Substitutions in a nanobody designed against HPr

The target was the bacterial phosphocarrier protein HPr: MIETKIKIINKLGLHARASAKFVSTTSRFQSHIEVIKDSQTVNGKSIMGVMMLAANKGCELTLRIEGPDEVEMEKAVVDLINNCFGEPE

The starting nanobody, numbered sequentially along its chain, was: QLQLVESGGGLVQAGGSLRLSCTASGSYSYIGWFRQGPGKEREFVAYIKASDGKTYYADSVKGRFTISRDNAKNTLYLQMNSLKSEDTAVYYCAANPAPDEAKDVWGKGTRVTVSS

Modelled complex:
Amino acid sequence: MIETKIKIINKLGLHARASAKFVSTTSRFQSHIEVIKDSQTVNGKSIMGVMMLAANKGCELTLRIEGPDEVEMEKAVVDLINNCFGEPE
Amino acid sequence: QLQLVESGGGLVQAGGSLRLSCTASGSYSYIGWFRQGPGKEREFVAYIKASDGKTYYADSVKGRFTISRDNAKNTLYLQMNSLKSEDTAVYYCAANPAPDEAKDVWGKGTRVTVSS
């Protein structure tokens, strides 16, 4: 099980398009992922769940990842977030 | 199979009130409201966690909107007060059927127009 803290850095945060890219990325892996913001915990493979966090630029998230490919999943998700979900800013 | 049917949308004056309903045909872990305004992306409004009944709101609607449910009718409500033109949107009910299930269920939406 991996637990990683990461900050949202893109201008629009976890808006609909970013949330869709997040879920398309997590859905490629067999491992389970929870995304935690403050006291809210959601399934990181659920687009409604990820959107419900309403995570803006500057928010800190905790990723809790567990499964056979957890290391690969964590790297892919962290890279996606740090690349601003592929957005120019 | 979980299905969600929204109702209650319509035309309302700014400052007015409207109540949306969403009837669910099954069980869920989370259920809530999202909306999509003209030229905007879909955004979160409010949700209820089924296990403990806790409610959560987007900052833009706190103090104006109230999410609630009637478990006997398996129906979710959104009471919208002090409506603003910015609240004009198609409102969608959405739910996640199980905590480990990746597939969310979405309603077809109900339109709310706030005239100023």

Every structure and outcome described here was predicted by computation rather than measured.

The first variant was Y47L+N96Q+D100N+D104L. Binder Asp104 had hydrogen-bonded to target Ser46 and the backbone of Ile47 and Met48, while binder Tyr47 bonded to target Gln40 and lay against Met52. The other two residues only grazed HPr. The variant came out far behind the starting design in the prediction. It had no reliable pose, plausibly because leucine could supply none of those hydrogen bonds.

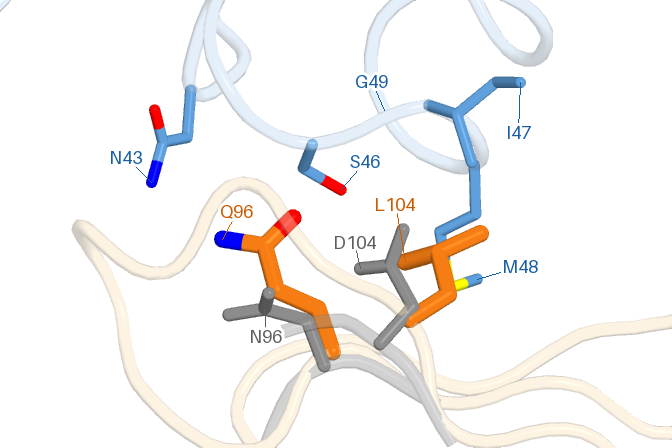
D104L and N96Q, laid onto the earlier design's pose near target Ser46 and Met48, with old side chains gray, new ones orange and target residues blue. Only one of the repeated predictions is pictured each time, with dashes for its possible hydrogen bonds; the text goes by what most predictions agree on, which may be fewer bonds.

In Y30G+I31W+A95V+P99Q, binder Tyr30 had rested on target Met48 and Met52, and the backbone of binder Pro99 had bonded to target Asn43. The other two brushed target Met48. This variant finished far behind the start. Gly30 kept little contact and the bonds to target Asn43 and Gln40 disappeared, so both lost packing and lost polar contacts may have contributed.

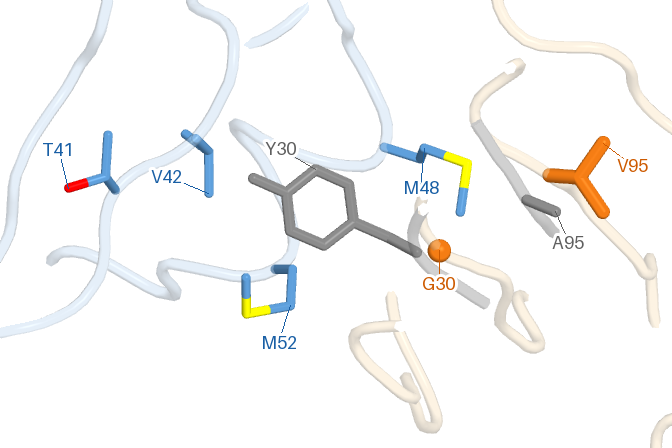
Y30G and A95V near target Met48 and Met52.

Y56F+A95V+D104E altered binder Tyr56, which lay against target Gln40, along with the marginal Ala95 and the hydrogen-bonding Asp104. The prediction placed it behind the start. Phe56 preserved the packing, but the longer Glu104 lost the bond to the target Ile47 backbone, and binder Trp106 left target Met48. No single cause could be isolated.

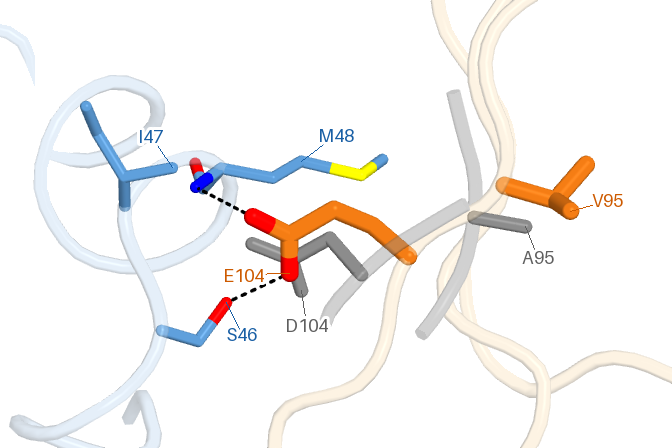
D104E and A95V near target Ser46, Ile47 and Met48.

Y30R+K54S+P97I replaced the binder ring lying on target Met48 and Met52, plus two residues without lasting contacts. It came out ahead and became the best design so far. Arg30 still lay against target Met52 and also bonded to the Thr41 backbone, although two bonds to target Asn43 were lost. A long side chain ending in a hydrogen-bond donor probably suited this boundary between nonpolar and polar surface.

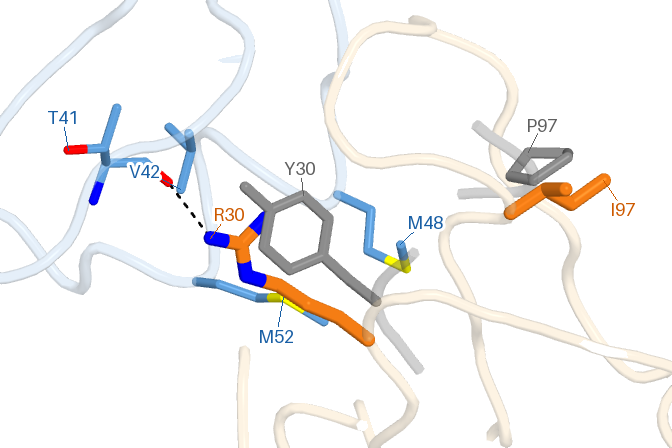
Y30R and P97I near target Thr41, Met48 and Met52.

D104L alone then removed the binder carboxylate that engaged target Ser46 and the Ile47 and Met48 backbone. The variant fell far behind the best design so far and could not be placed reliably on HPr. Backbone NH groups at the start of a helix often lack partners, and an acidic side chain can cap them. Leucine cannot, which likely explained the loss.

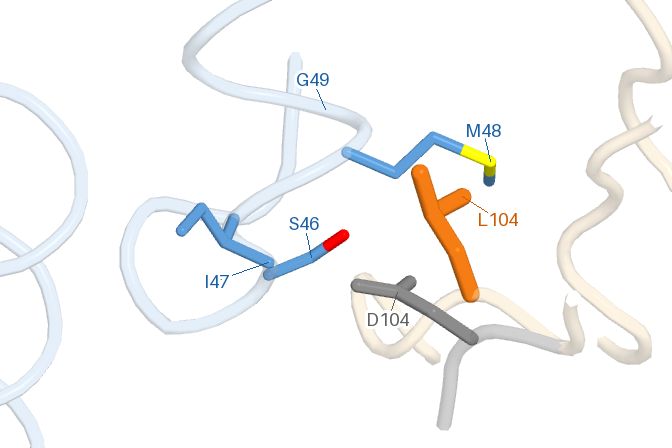
D104L, laid onto the earlier design's pose, beside target Ser46, Ile47 and Met48.

T55P changed binder Thr55, which had no persistent contact with HPr. It came out about level in the prediction and was not retained. Pro55 also stayed clear of the target, and a new hydrogen bond from binder Tyr56 to target Gln40 brought no evident advantage.

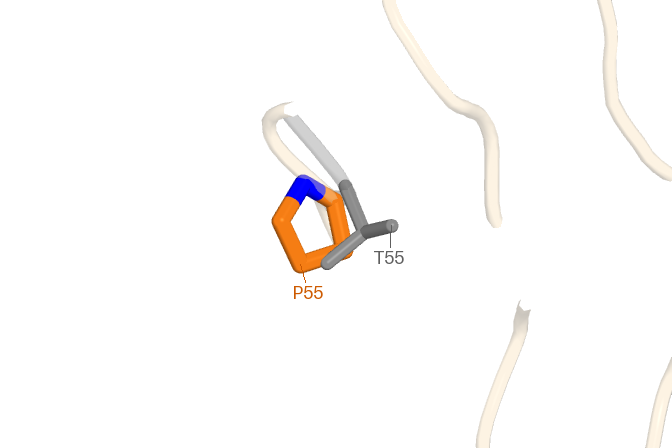
T55P, with no target residue near enough to be drawn.

In D52T+T55P+P99Y+D104E, only binder Asp104 had been substantially engaged, at target Ser46 through Met48, while binder Pro99 skimmed target Asn43. The combination came out ahead, and all four substitutions were carried forward. Glu104 kept the bond to target Ser46 and the packing against Met48 but gave up the backbone bonds, and binder Asn96 gained a bond to the same serine. That added bond may have helped. D104E had also appeared in a variant that fell behind, so glutamate could not be credited by itself.

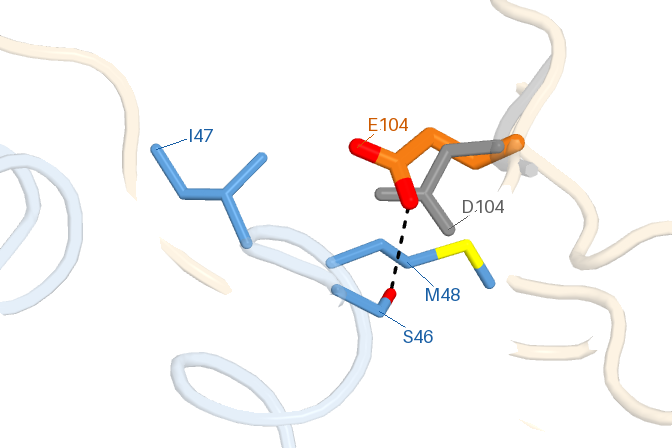
D104E beside target Ser46, Ile47 and Met48.

A95F enlarged binder Ala95, which only just reached target Met48. It ended behind the best design so far. The ring gained no contact, so the interface did not explain the result, though crowding within the nanobody was possible.

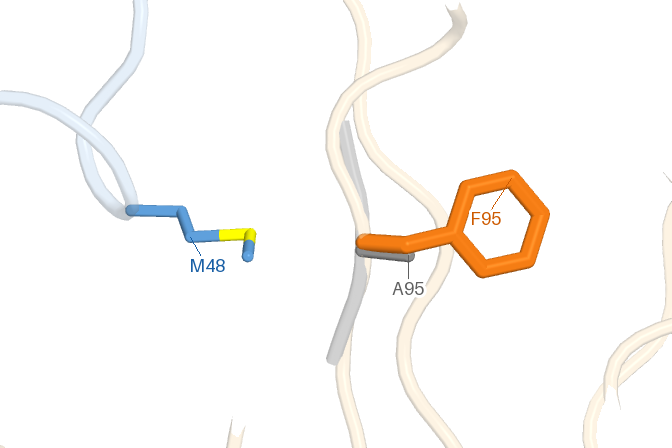
A95F near target Met48.

N96F replaced binder Asn96, which bonded to target Ser46 and leaned on Met48. The prediction put this variant behind. Phe96 spread across target Ser46, Met48, Gly49 and Met52, but its hydrogen bond was gone, and binder Arg30 and Ala94 lost their methionine contacts. The ring apparently gained surface at its neighbors' expense.

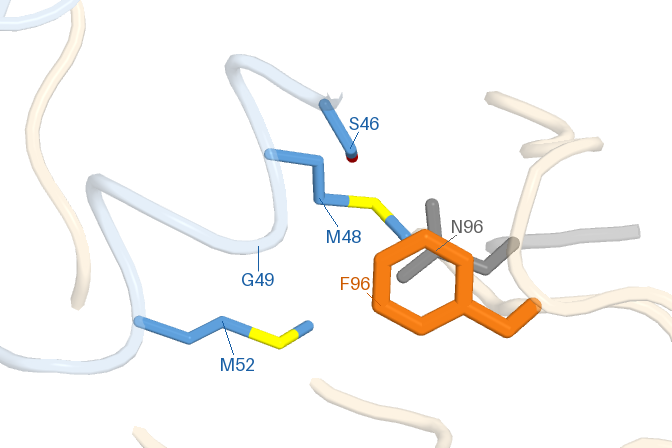
N96F with target Ser46, Met48, Gly49 and Met52.

A102Y was made at binder Ala102, which lightly touched target Asn43, Lys45 and Ser46. It came out far behind, even though Tyr102 bonded to target His32 and settled against Asn43. These gains did not account for the outcome, and the binder loop may simply have accommodated the bulk poorly.

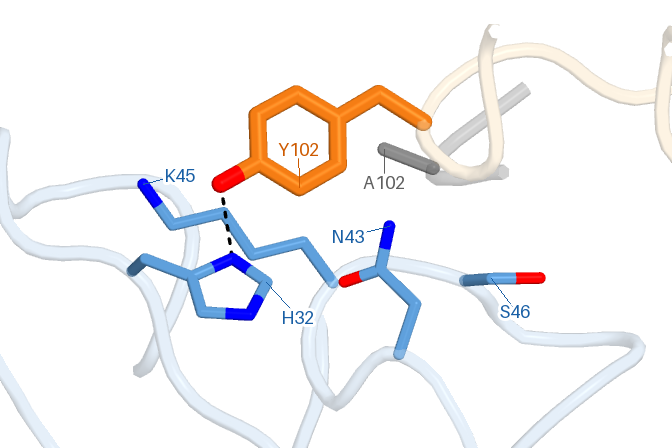
A102Y with target His32, Asn43, Lys45 and Ser46.

R30K+I97D+K103G+E104D changed binder Arg30, which met target Thr41 and Met52, binder Glu104, which met target Ser46 and Met48, and two residues without stable contacts. It trailed the best design so far. Lys30 kept the arginine's contacts and Asp104 regained its backbone bonds, so the cost may have come from the added charge or flexibility at binder positions 97 and 103.

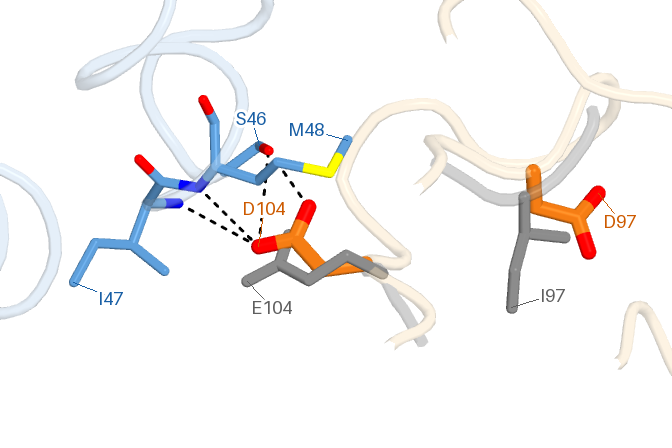
E104D and I97D near target Ser46, Ile47 and Met48.

R30K was next made alone, at the binder residue spanning the target Thr41 backbone and Met52. It came out ahead and was kept. The contacts were unchanged and left the gain unexplained, although the slimmer lysine may have fitted more easily. The result suggested that the preceding variant had been held back by its other substitutions.

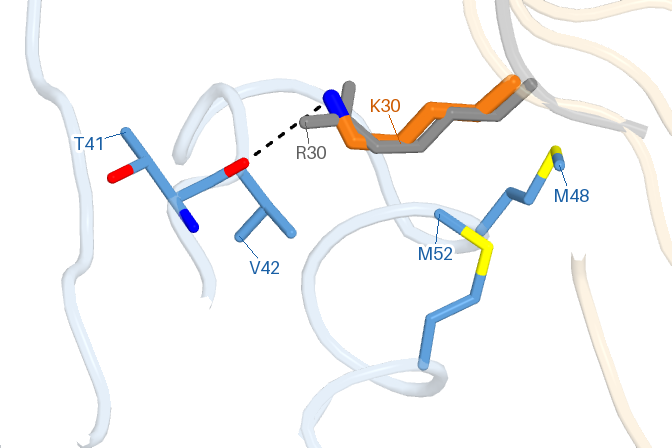
R30K with target Thr41, Val42, Met48 and Met52.

S29N+A102P+K103V+E104D altered two noncontacting binder residues, the lightly touching Ala102, and Glu104 at target Ser46 and Met48. The prediction left it far behind. Pro102 pressed against target Lys45 and Ser46, Asp104 recovered its backbone bonds, and binder Tyr99 reached target Glu34. However, binder Asn96 and Glu41 lost their bonds to target Ser46 and Arg17, respectively, perhaps because proline reshaped the loop and shifted the pose.

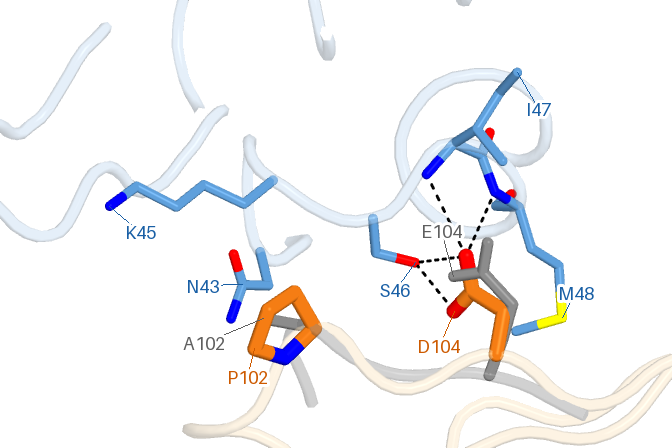
E104D and A102P near target Lys45, Ser46 and Met48.

A95R+N96R+E101D replaced binder Asn96, a partner of target Ser46 and Met48, and two residues with only glancing contacts. It landed far behind, with no dependable pose. Two large cations may have been hard to house near the methionine patch, though there were no reliable contacts to confirm this.

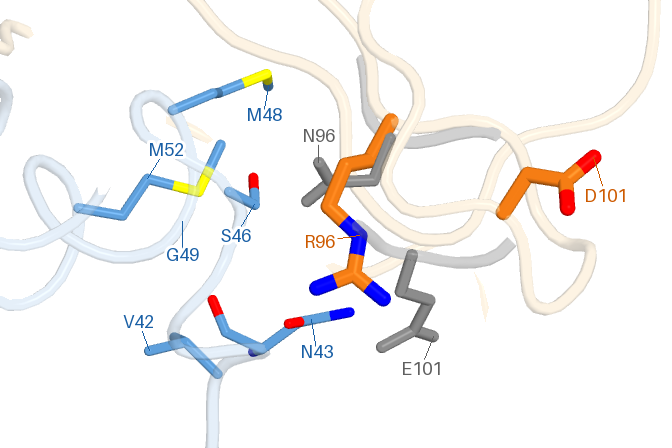
N96R and E101D near target Asn43, Ser46 and Met48.

In I31T+G32P+Y47W+Y56T, binder Ile31 and Gly32 had skirted target Met48, and both tyrosines had contacted target Gln40. This variant came out far behind. Pro32 gained packing against target Met48 and Met52, and binder Thr56 bonded to target Gln40. Binder positions 47 and 30, however, lost their bonds to target Gln40 and Thr41, which may have outweighed those gains.

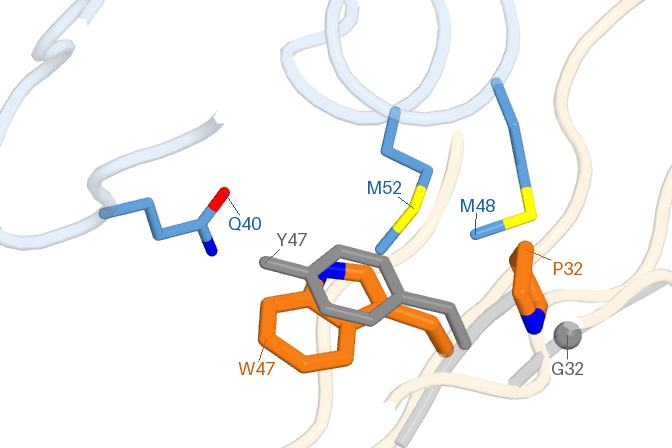
Y47W and G32P with target Gln40, Met48 and Met52.

K30L+I31F+Y47I+A102H replaced binder Lys30 and Tyr47, which bonded to target Thr41 and Gln40 and shared Met52, along with two peripheral residues. It finished far behind the best design so far. Leu30 and Ile47 made only nonpolar contacts with the methionines. Binder Lys49 took over both polar partners, but binder Glu104 lost its bond to target Ser46, suggesting a costly rearrangement.

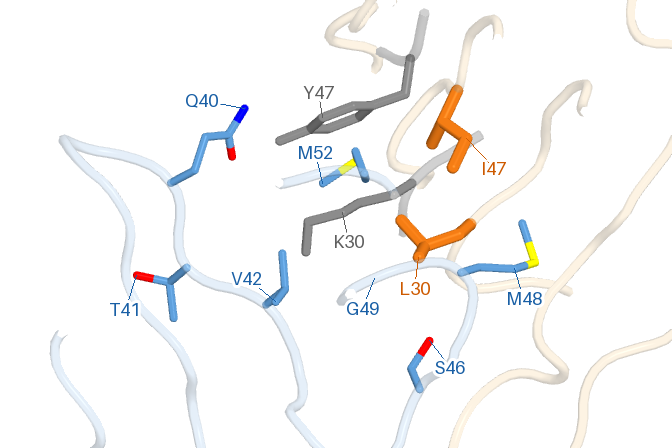
K30L and Y47I with target Gln40, Thr41, Met48 and Met52.

K30L+I31V+A95V+E101N again changed the binder lysine bonded to target Thr41, together with three residues that scarcely met HPr. The prediction put it far behind. Leu30 stayed against target Met52 without the hydrogen bond, and binder Asn96 slipped off target Met48. The missing bond was a plausible contributor, as was added bulk at binder position 95.

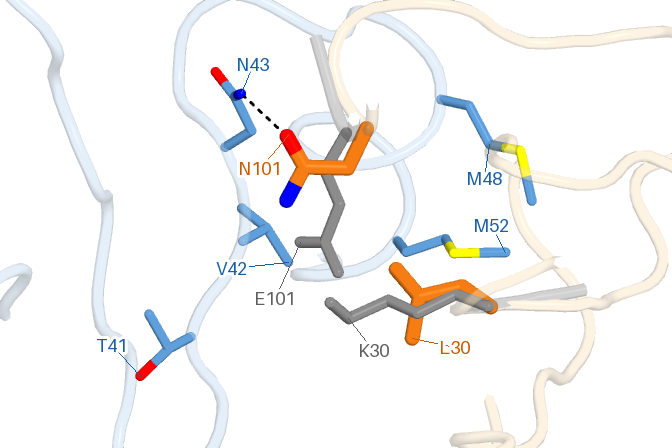
K30L and E101N near target Thr41, Asn43 and Met52.

G32M+Y47N+E101N changed binder Tyr47, the partner of target Gln40 and Met52, and the faintly contacting Gly32 and Glu101. It came out far behind. Met32 reached target Met48 and Met52, but binder Lys30 lost both its contacts, binder Phe34 left target Met52, and Asn47 made no bond to target Gln40. Filling the space beside the glycine probably displaced useful neighbors.

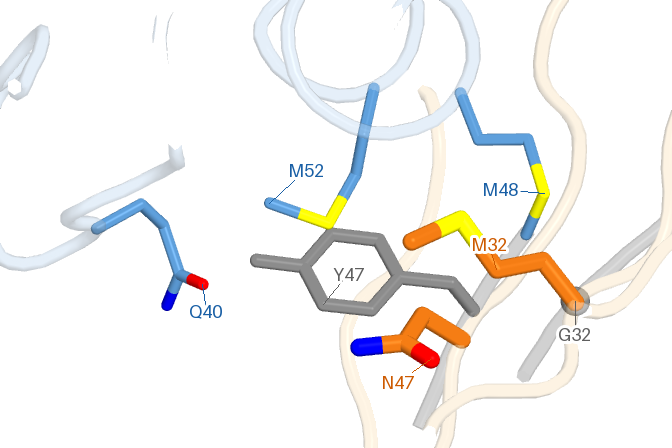
G32M and Y47N with target Gln40, Met48 and Met52.

The best design overall was the one produced by the lone R30K substitution. It carried Y30K+D52T+K54S+T55P+P97I+P99Y+D104E relative to the start and came out far ahead of it, with a confidently predicted interface. Its sequence was: QLQLVESGGGLVQAGGSLRLSCTASGSYSKIGWFRQGPGKEREFVAYIKASTGSPYYADSVKGRFTISRDNAKNTLYLQMNSLKSEDTAVYYCAANIAYDEAKEVWGKGTRVTVSS

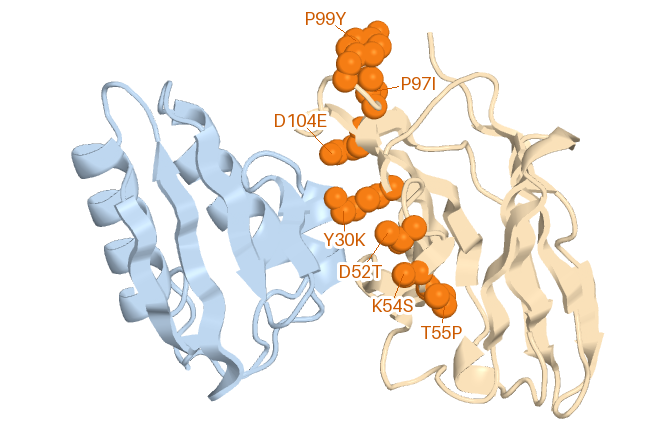
The final complex, with HPr pale blue, the nanobody pale orange and side chains that differ from the start as orange spheres.

The predictions favored a binder that surrounded target Met48, Met51 and Met52 with nonpolar surface and placed hydrogen bonds around the rim. Binder Phe34, Phe44, Tyr47, Ala94 and Trp106 supplied that surface. Binder Tyr47 and Tyr56 met target Gln40, and binder Glu41 engaged target His15 and the Ala16 and Arg17 backbone. Of these residues, only the two tyrosines were varied, and never alone, so their roles were inferred mainly from the modelled contacts.

At the rim, the predictions favored an acidic residue at binder position 104 and a small polar one at 96, both bonding to target Ser46. At binder position 30 they favored a long hydrogen-bond donor, lysine more than arginine, reaching across target Met52 to the Thr41 backbone. They disfavored leucine at 104 and aromatic bulk at 95, 96 or 102, and, less certainly, enlarging Gly32 or replacing Tyr47. Extra packing did not improve predicted binding when it came at the cost of these polar contacts.